Engineer: The target is the TrfB transcriptional repressor protein domain-containing protein from Ideonella sakaiensis.

Target sequence: MTPEQFEALASLARLQATAESVRMVMVDGLSQVEAGERTGKSKQAVYRDVRKARQVLALARQACGLPPDSAA

Starting nanobody: QVQLVESGGGLVQPGGRLRLSCAASGFPFDKSTMQWYRQSPGTERELVAAISPEGDVLDYGDSVKGRFTISRDNAKTTVYLEMNSLKPEDTATYYCSAERMVDSYWGRGTQVTVSS

Predicted starting complex, target first:
Amino acid sequence: MTPEQFEALASLARLQATAESVRMVMVDGLSQVEAGERTGKSKQAVYRDVRKARQVLALARQACGLPPDSAA
Amino acid sequence: QVQLVESGGGLVQPGGRLRLSCAASGFPFDKSTMQWYRQSPGTERELVAAISPEGDVLDYGDSVKGRFTISRDNAKTTVYLEMNSLKPEDTATYYCSAERMVDSYWGRGTQVTVSS
């Protein structure tokens, strides 16, 4: 995911103070704990907003005719 | 190849107990948030429970708080859902899900039916 793609996702999901933390998880691959520690956010807040962003991403994929998620 | 295989579903009476398992392979399980979702016919899929990679951030749907417990065993790459005090409203297909970065994976589901 590019920085521009993440900025669009963060806007659609209405991320506020946690946007940097969520980027660290979704783009950089850090855990919610690591992202929270680096940005001064609780791991629970990071977790909650990562989930929100993922729900928005799934809907955006569906709106574009793409699979919302990978199947197992 | 990613695999998520749920088991432990079945028919149980109200007030009963079930333990669901989800055996996982083919992805970095220890770096993934694991989740249980459920869906009844004619409804949207809803979050039941979620657990962070380290096992220390837990999240539950409001309707299952205090009755259900999510746990994980990273050595066995397995996530569990302990379901107590089951109600007819808990009847649904239960799906195991894994998330890491932008990736998301789903199992095929296991049926739980709570009926007299």

Analyst: All structures and effects on binding here are computed rather than measured, and reflect how a structure prediction model judges the interface.

Engineer: With each chain numbered sequentially, what does V57I+V102I do to the starting nanobody?

Analyst: Predicted affinity rises sharply. The starting design has no reliable placement on the target, whereas this mutant settles into one. The binder's I57, in CDR2, rests against target K43, Q44 and Y47, and its I102, in CDR3, meets the hydrophobic target residues M1, M26 and L57. Each isoleucine adds one carbon, which may help fill these surfaces, though their effects can't be separated here. Both carry forward.

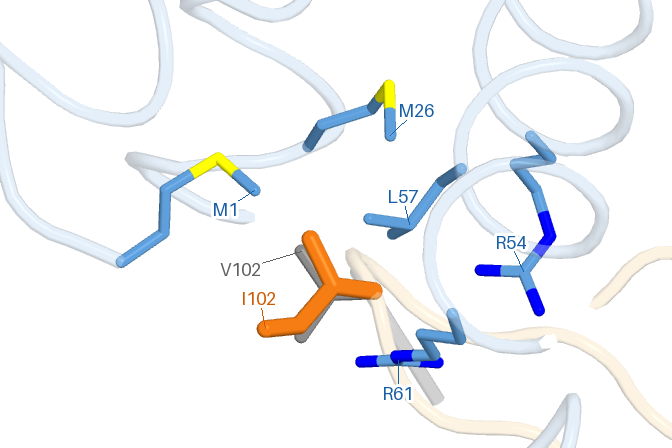
V102I beside target M1, M26 and L57, with the old side chain gray, the new one orange and target residues blue. Throughout, dashed lines are the polar contacts of just the one model drawn; the discussion ignores those that don't recur across predictions.

Engineer: On that background, what about R100K+Y105S, both in CDR3?

Analyst: This is expected to be a much weaker binder. Before the change, binder R100 grazes target G29 and R54, and binder Y105 lies against target A71. Afterward the nanobody can't be placed with confidence. Losing the aromatic ring or arginine's broad hydrogen-bonding group could be responsible, and neither substitution is kept.

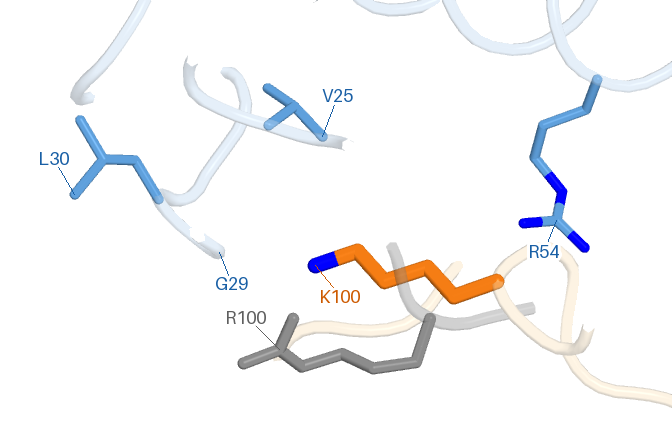
R100K near target V25, G29, L30 and R54.

Engineer: How does I102V+S104T compare with the best design so far?

Analyst: Predicted affinity rises. In CDR3, the restored valine touches the same target residues as isoleucine, so the extra carbon seems dispensable. Threonine, like serine, hydrogen-bonds to target R54 and leans on target D69. Binder R100 also gains a hydrogen bond to the backbone of target G29. Threonine's branched side chain might steady the loop, but the contacts don't show which substitution helps. The best design so far now carries V57I+S104T.

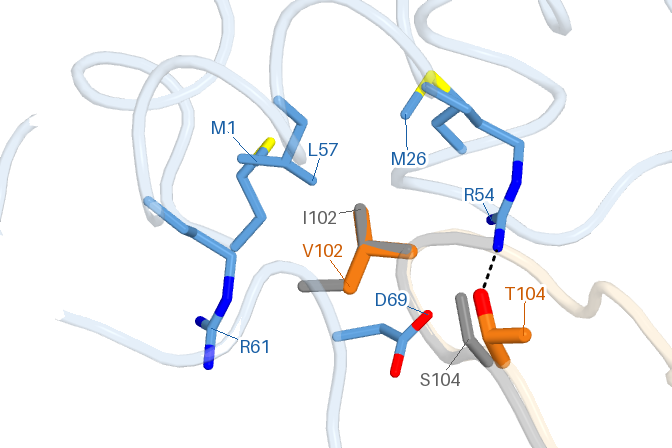
I102V+S104T with target M1, M26, R54, L57 and D69.

Engineer: What happens with I57P+E99D?

Analyst: The mutant is expected to be a stronger binder. Proline in CDR2 only brushes target K43 and Q44, giving up isoleucine's packing on them and on target Y47. In CDR3, glutamate forms salt bridges with target R51 and R54, while the shorter aspartate keeps only R54.

Those losses don't explain the gain, but nearby contacts shift too. Binder T33 gains a hydrogen bond to target Q32, and binder Q35 now packs against target Y47 and hydrogen-bonds to it. Meanwhile target Y47 loses its packing with binder S52 and its hydrogen bond to binder D59, and binder P53 leaves target Q32. The nanobody may be seated better overall. Both substitutions join the best design so far.

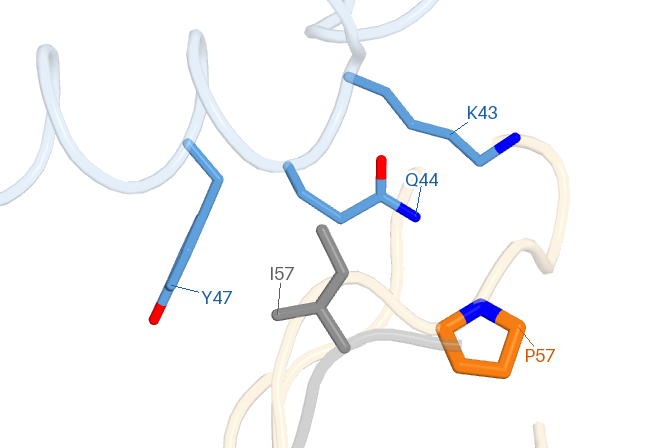
I57P beside target K43, Q44 and Y47.

Engineer: And S52D+Y105F?

Analyst: Predicted affinity falls steeply. Binder S52, in CDR2, only skims target Q32 and V33, and aspartate there gains a salt bridge to target K43. However, phenylalanine in CDR3 hardly reaches target S70, where tyrosine rests. Binder L47 also loses target Y47, and binder P53 and E54 lose their packing and hydrogen bond with target S31. The new charge pair apparently can't make up for those losses.

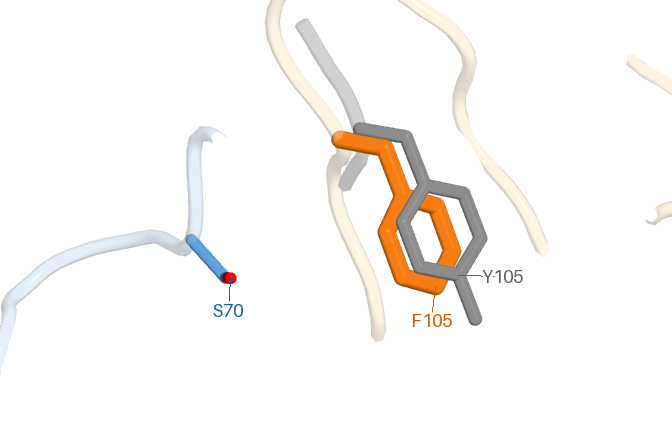
Y105F next to target S70.

Engineer: What does D56S+D59G do in CDR2?

Analyst: It is expected to bind far more weakly, and no dependable pose remains. In the best design so far, binder D56 forms a salt bridge with target K43, and binder D59 lies against target Y47. Serine lacks the charge to pair with lysine, and glycine has no side chain to offer the ring, so either loss could matter.

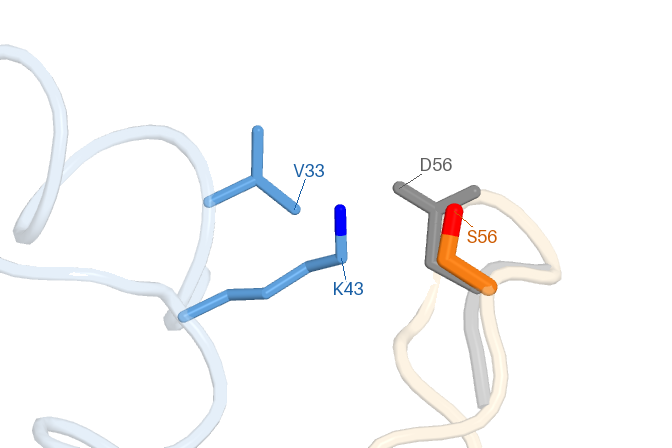
D56S near target V33 and K43.

Engineer: How about P53N+D99Q?

Analyst: Predicted affinity falls. Asparagine in CDR2 makes only glancing contact with target S31, where proline sits snugly. Glutamine in CDR3 still touches target R54, but a neutral hydrogen bond replaces the salt bridge. Hydrogen bonds from binder E54 to target S31 and from binder T104 to target R54 also disappear. An acid probably suits this arginine better, although the proline change may share the blame.

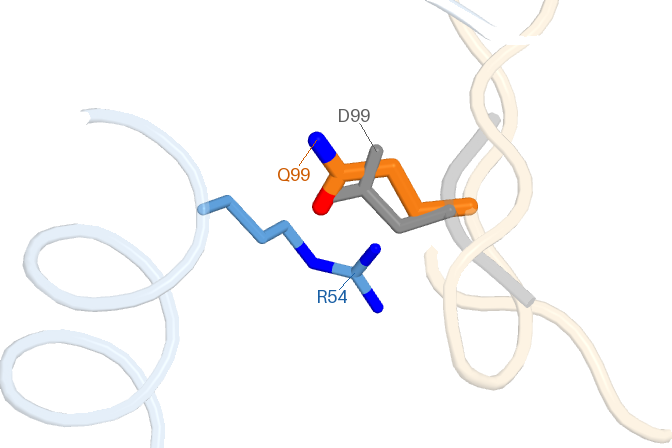
D99Q beside target R54.

Engineer: What comes of T33I+L58P?

Analyst: A much weaker binder is expected, with no settled position on the target. Binder T33, in CDR1, hydrogen-bonds to target Q32 and touches Y47, and isoleucine lacks its hydroxyl. Binder L58, in CDR2, spans target Q32, K43 and Y47. Proline would shorten that reach and could distort the backbone, especially straight after binder P57.

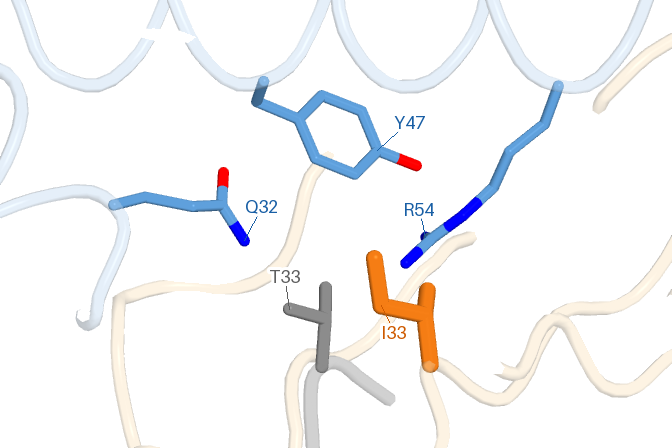
T33I with target Q32, Y47 and R54.

Engineer: And V102A+T104S in CDR3?

Analyst: Predicted affinity is about unchanged. Alanine keeps valine's contact with target M1 but loses M26. Serine trades threonine's contacts with target R54 and D69 for backbone hydrogen bonding with target S70, and binder Y105 picks up target A71. The gains and losses may roughly cancel, and the best design so far stays as it is.

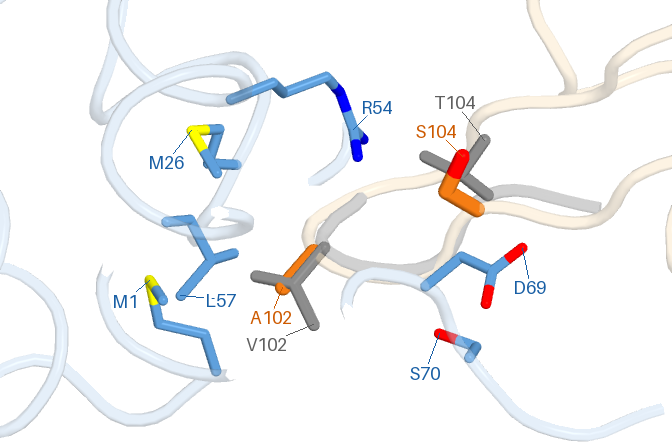
V102A+T104S with target M1, M26, R54, D69 and S70.

Engineer: What is the effect of L58R+D59Q?

Analyst: Predicted affinity drops a long way, and the pose becomes uncertain. Both original CDR2 residues press against target Y47, and the leucine also touches target Q32 and K43. Adding an arginine while removing an acid makes this stretch more positive, which probably fits poorly near that lysine.

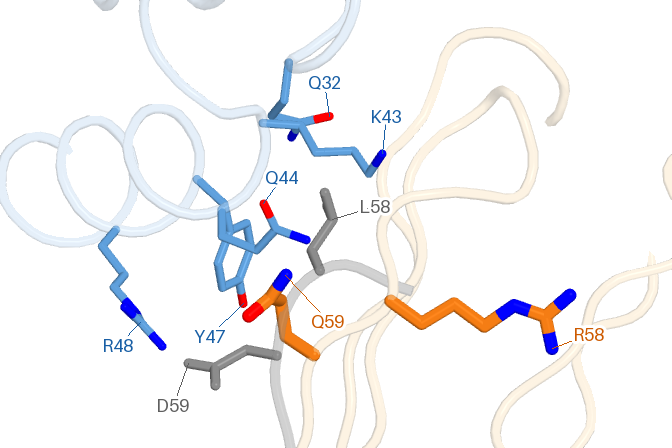
L58R+D59Q near target Q32, K43, Y47 and R48.

Engineer: How does E54P+Y105V fare?

Analyst: It is expected to be a far weaker binder. Binder E54, in CDR2, hydrogen-bonds to target S31 and touches V33, although it sits near the like-charged target E34. Proline removes that possible repulsion but makes no consistent contact. In CDR3, valine meets target A72 instead of S70.

Elsewhere, binder Q35 loses target Y47, binder P53 loses target S31, and binder K65 approaches the like-charged target R48. New contacts from binder L4 to target A72 and from binder R100 to target R54 seem insufficient to compensate.

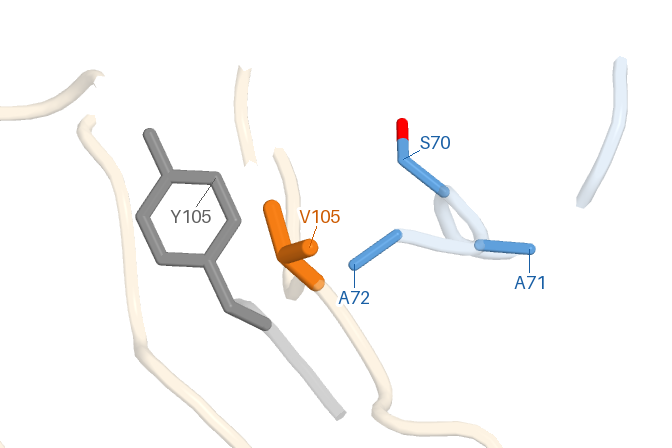
Y105V beside target S70, A71 and A72.

Engineer: What about P53S+V102A?

Analyst: Predicted affinity holds roughly steady. Serine in CDR2 loosens the contact with target S31. Alanine in CDR3 stays on target M1 and swaps packing on target M26 for a bond between their backbones. Binder E54 leaves target V33 and the like-charged E34, and binder D103 loses a backbone hydrogen bond to target R54. Both smaller residues appear tolerated, but neither is adopted.

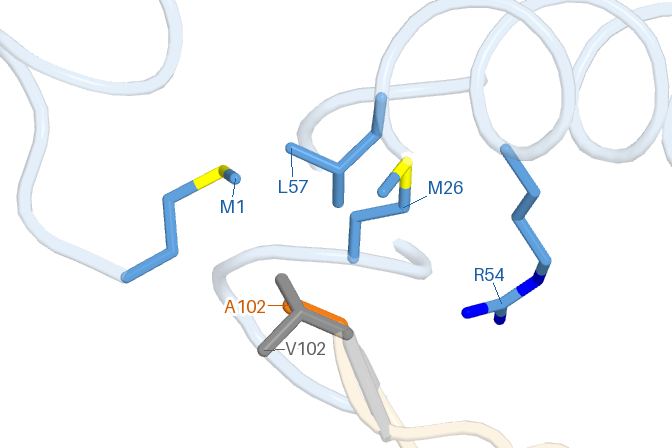
V102A with target M1, M26, R54 and L57.

Engineer: And A50V+T104G?

Analyst: There is a large fall in predicted affinity, with no trustworthy pose. Binder A50, in CDR2, sits against target Y47, where valine may be too bulky. Glycine in CDR3 removes the threonine that contacts target R54 and D69, and may also loosen the loop.

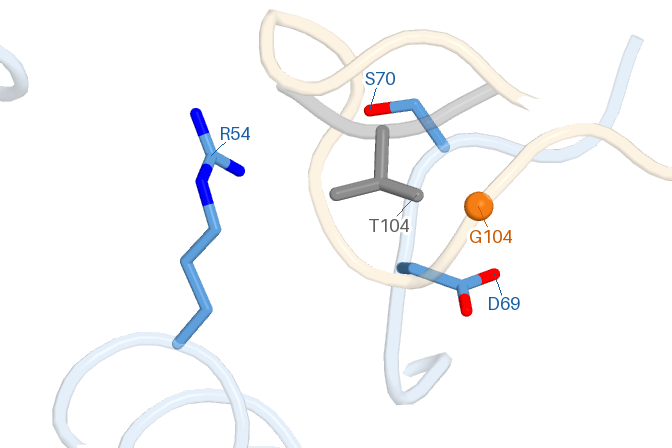
T104G near target R54, D69 and S70.

Engineer: What does A50I+D59I give?

Analyst: Expected binding is much weaker, and the nanobody has no clear placement. Both original CDR2 residues touch target Y47. Isoleucine can pack well on an aromatic ring, but here the branched side chains may crowd it, and removing an acid near target R48 and R51 could add to the cost.

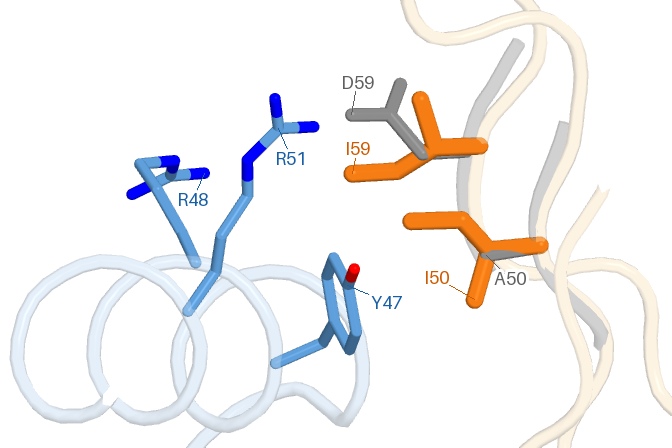
A50I+D59I with target Y47, R48 and R51.

Engineer: How about P53Q+D59R?

Analyst: Predicted affinity falls heavily, again without a reliable pose. CDR2 gives up the proline on target S31 and the aspartate on target Y47, and arginine could be repelled by nearby target R48. Every mutant replacing binder D59 fares badly, which suggests it matters, though each includes a second substitution.

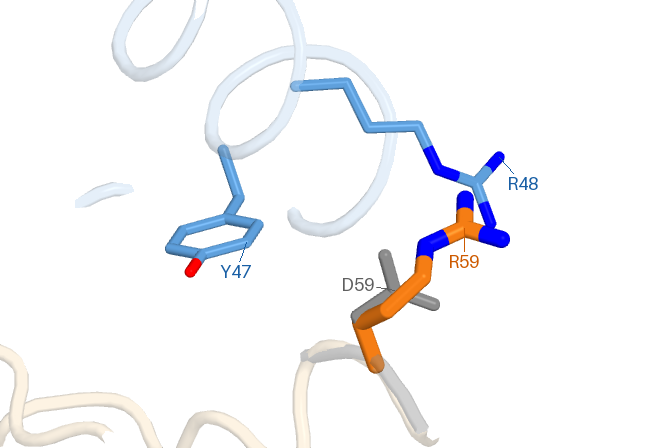
D59R near target Y47 and R48.

Engineer: What happens with L58I+V102A?

Analyst: This mutant is expected to be a weaker binder. Isoleucine in CDR2 keeps leucine's contacts with target Q32, K43 and Y47 and adds Q44, while alanine in CDR3 keeps target M1 but loses M26. Because V102A is tolerated in two other pairings, suspicion falls on L58I. Branching closer to the backbone may fit less well, but the contacts alone don't explain it.

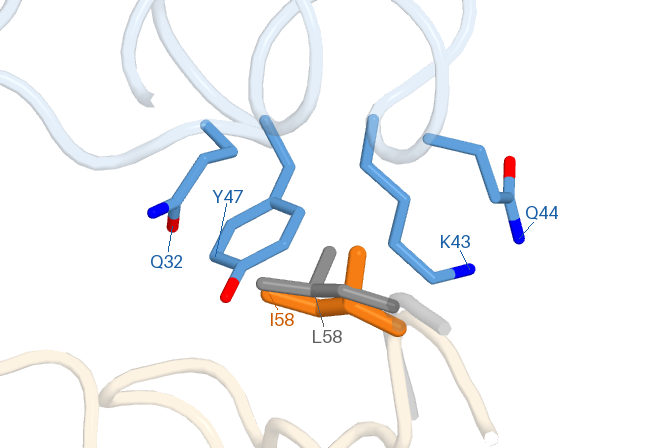
L58I among target Q32, K43, Q44 and Y47.

Engineer: And S52F+V102I?

Analyst: Predicted affinity falls sharply. Where serine makes only light contact, phenylalanine in CDR2 covers target Q32, K43, Q44 and Y47. Isoleucine in CDR3 keeps target M1 and M26 and adds a backbone hydrogen bond to the latter. Binder E54 gains a salt bridge to target K43, and binder Y105 reaches target A71, but binder Q35 and L47 both lose target Y47. Since I102 appears in an earlier improved design, the likelier cause is the large ring displacing those partners.

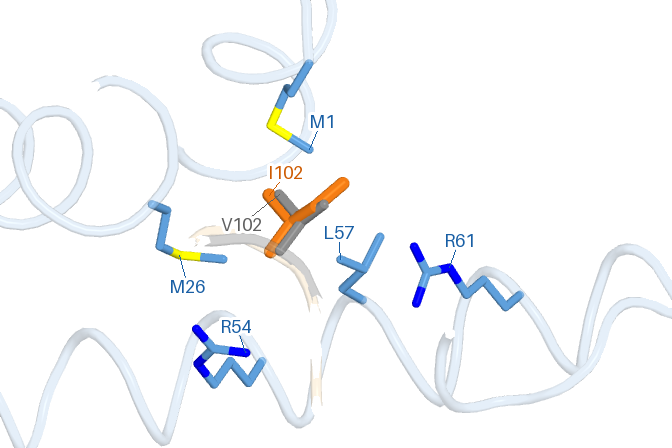
V102I with target M1, M26, R54, L57 and R61.

Engineer: Which design is best overall?

Analyst: It is the one reached with I57P+E99D, which differs from the start by V57P+E99D+S104T. Its interface is confidently modelled, and it is expected to be a much stronger binder than the starting nanobody.

Final sequence: QVQLVESGGGLVQPGGRLRLSCAASGFPFDKSTMQWYRQSPGTERELVAAISPEGDPLDYGDSVKGRFTISRDNAKTTVYLEMNSLKPEDTATYYCSADRMVDTYWGRGTQVTVSS

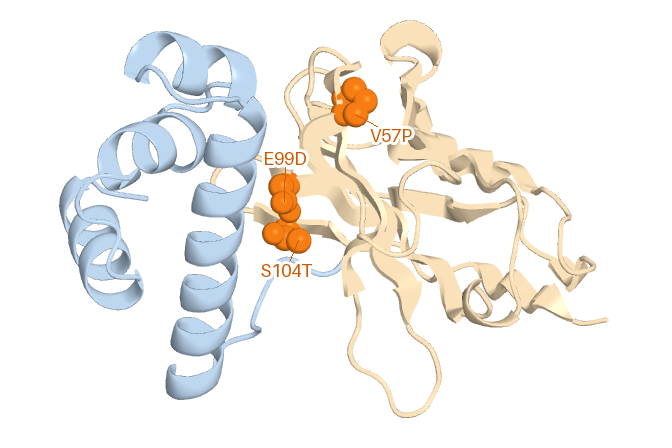
The final complex, with the target pale blue, the binder pale orange and the side chains of V57P+E99D+S104T as orange spheres.

Engineer: What does this target want from a binder?

Analyst: The predictions favor surrounding target Y47 with binder T33, Q35, L47, A50, L58 and D59. That means hydrogen-bonding side chains at 33 and 35, a small one at 50, leucines at 47 and 58, and aspartate at 59. They also favor acids at binder 56 and 99, facing target K43 and R54. Binder Y37 hydrogen-bonds to target R51, while binder P53 and E54 hold target S31.

In CDR3, binder M101 covers target V27 and G29, and a modest hydrophobic residue at 102 meets target M1 and M26. A small hydroxyl-bearing residue at binder 104, together with binder D103, Y105 and W106, engages the target loop around D69 and S70.

Because the substitutions come in pairs, these preferences are inferences. The predictions argue against bulk at binder 50 or 52, positive charge at 58 or 59, proline at 54 or 58, and replacing the tyrosine at 105. They also disfavor gaining new contacts at the cost of those that binder Q35 and L47 make with target Y47.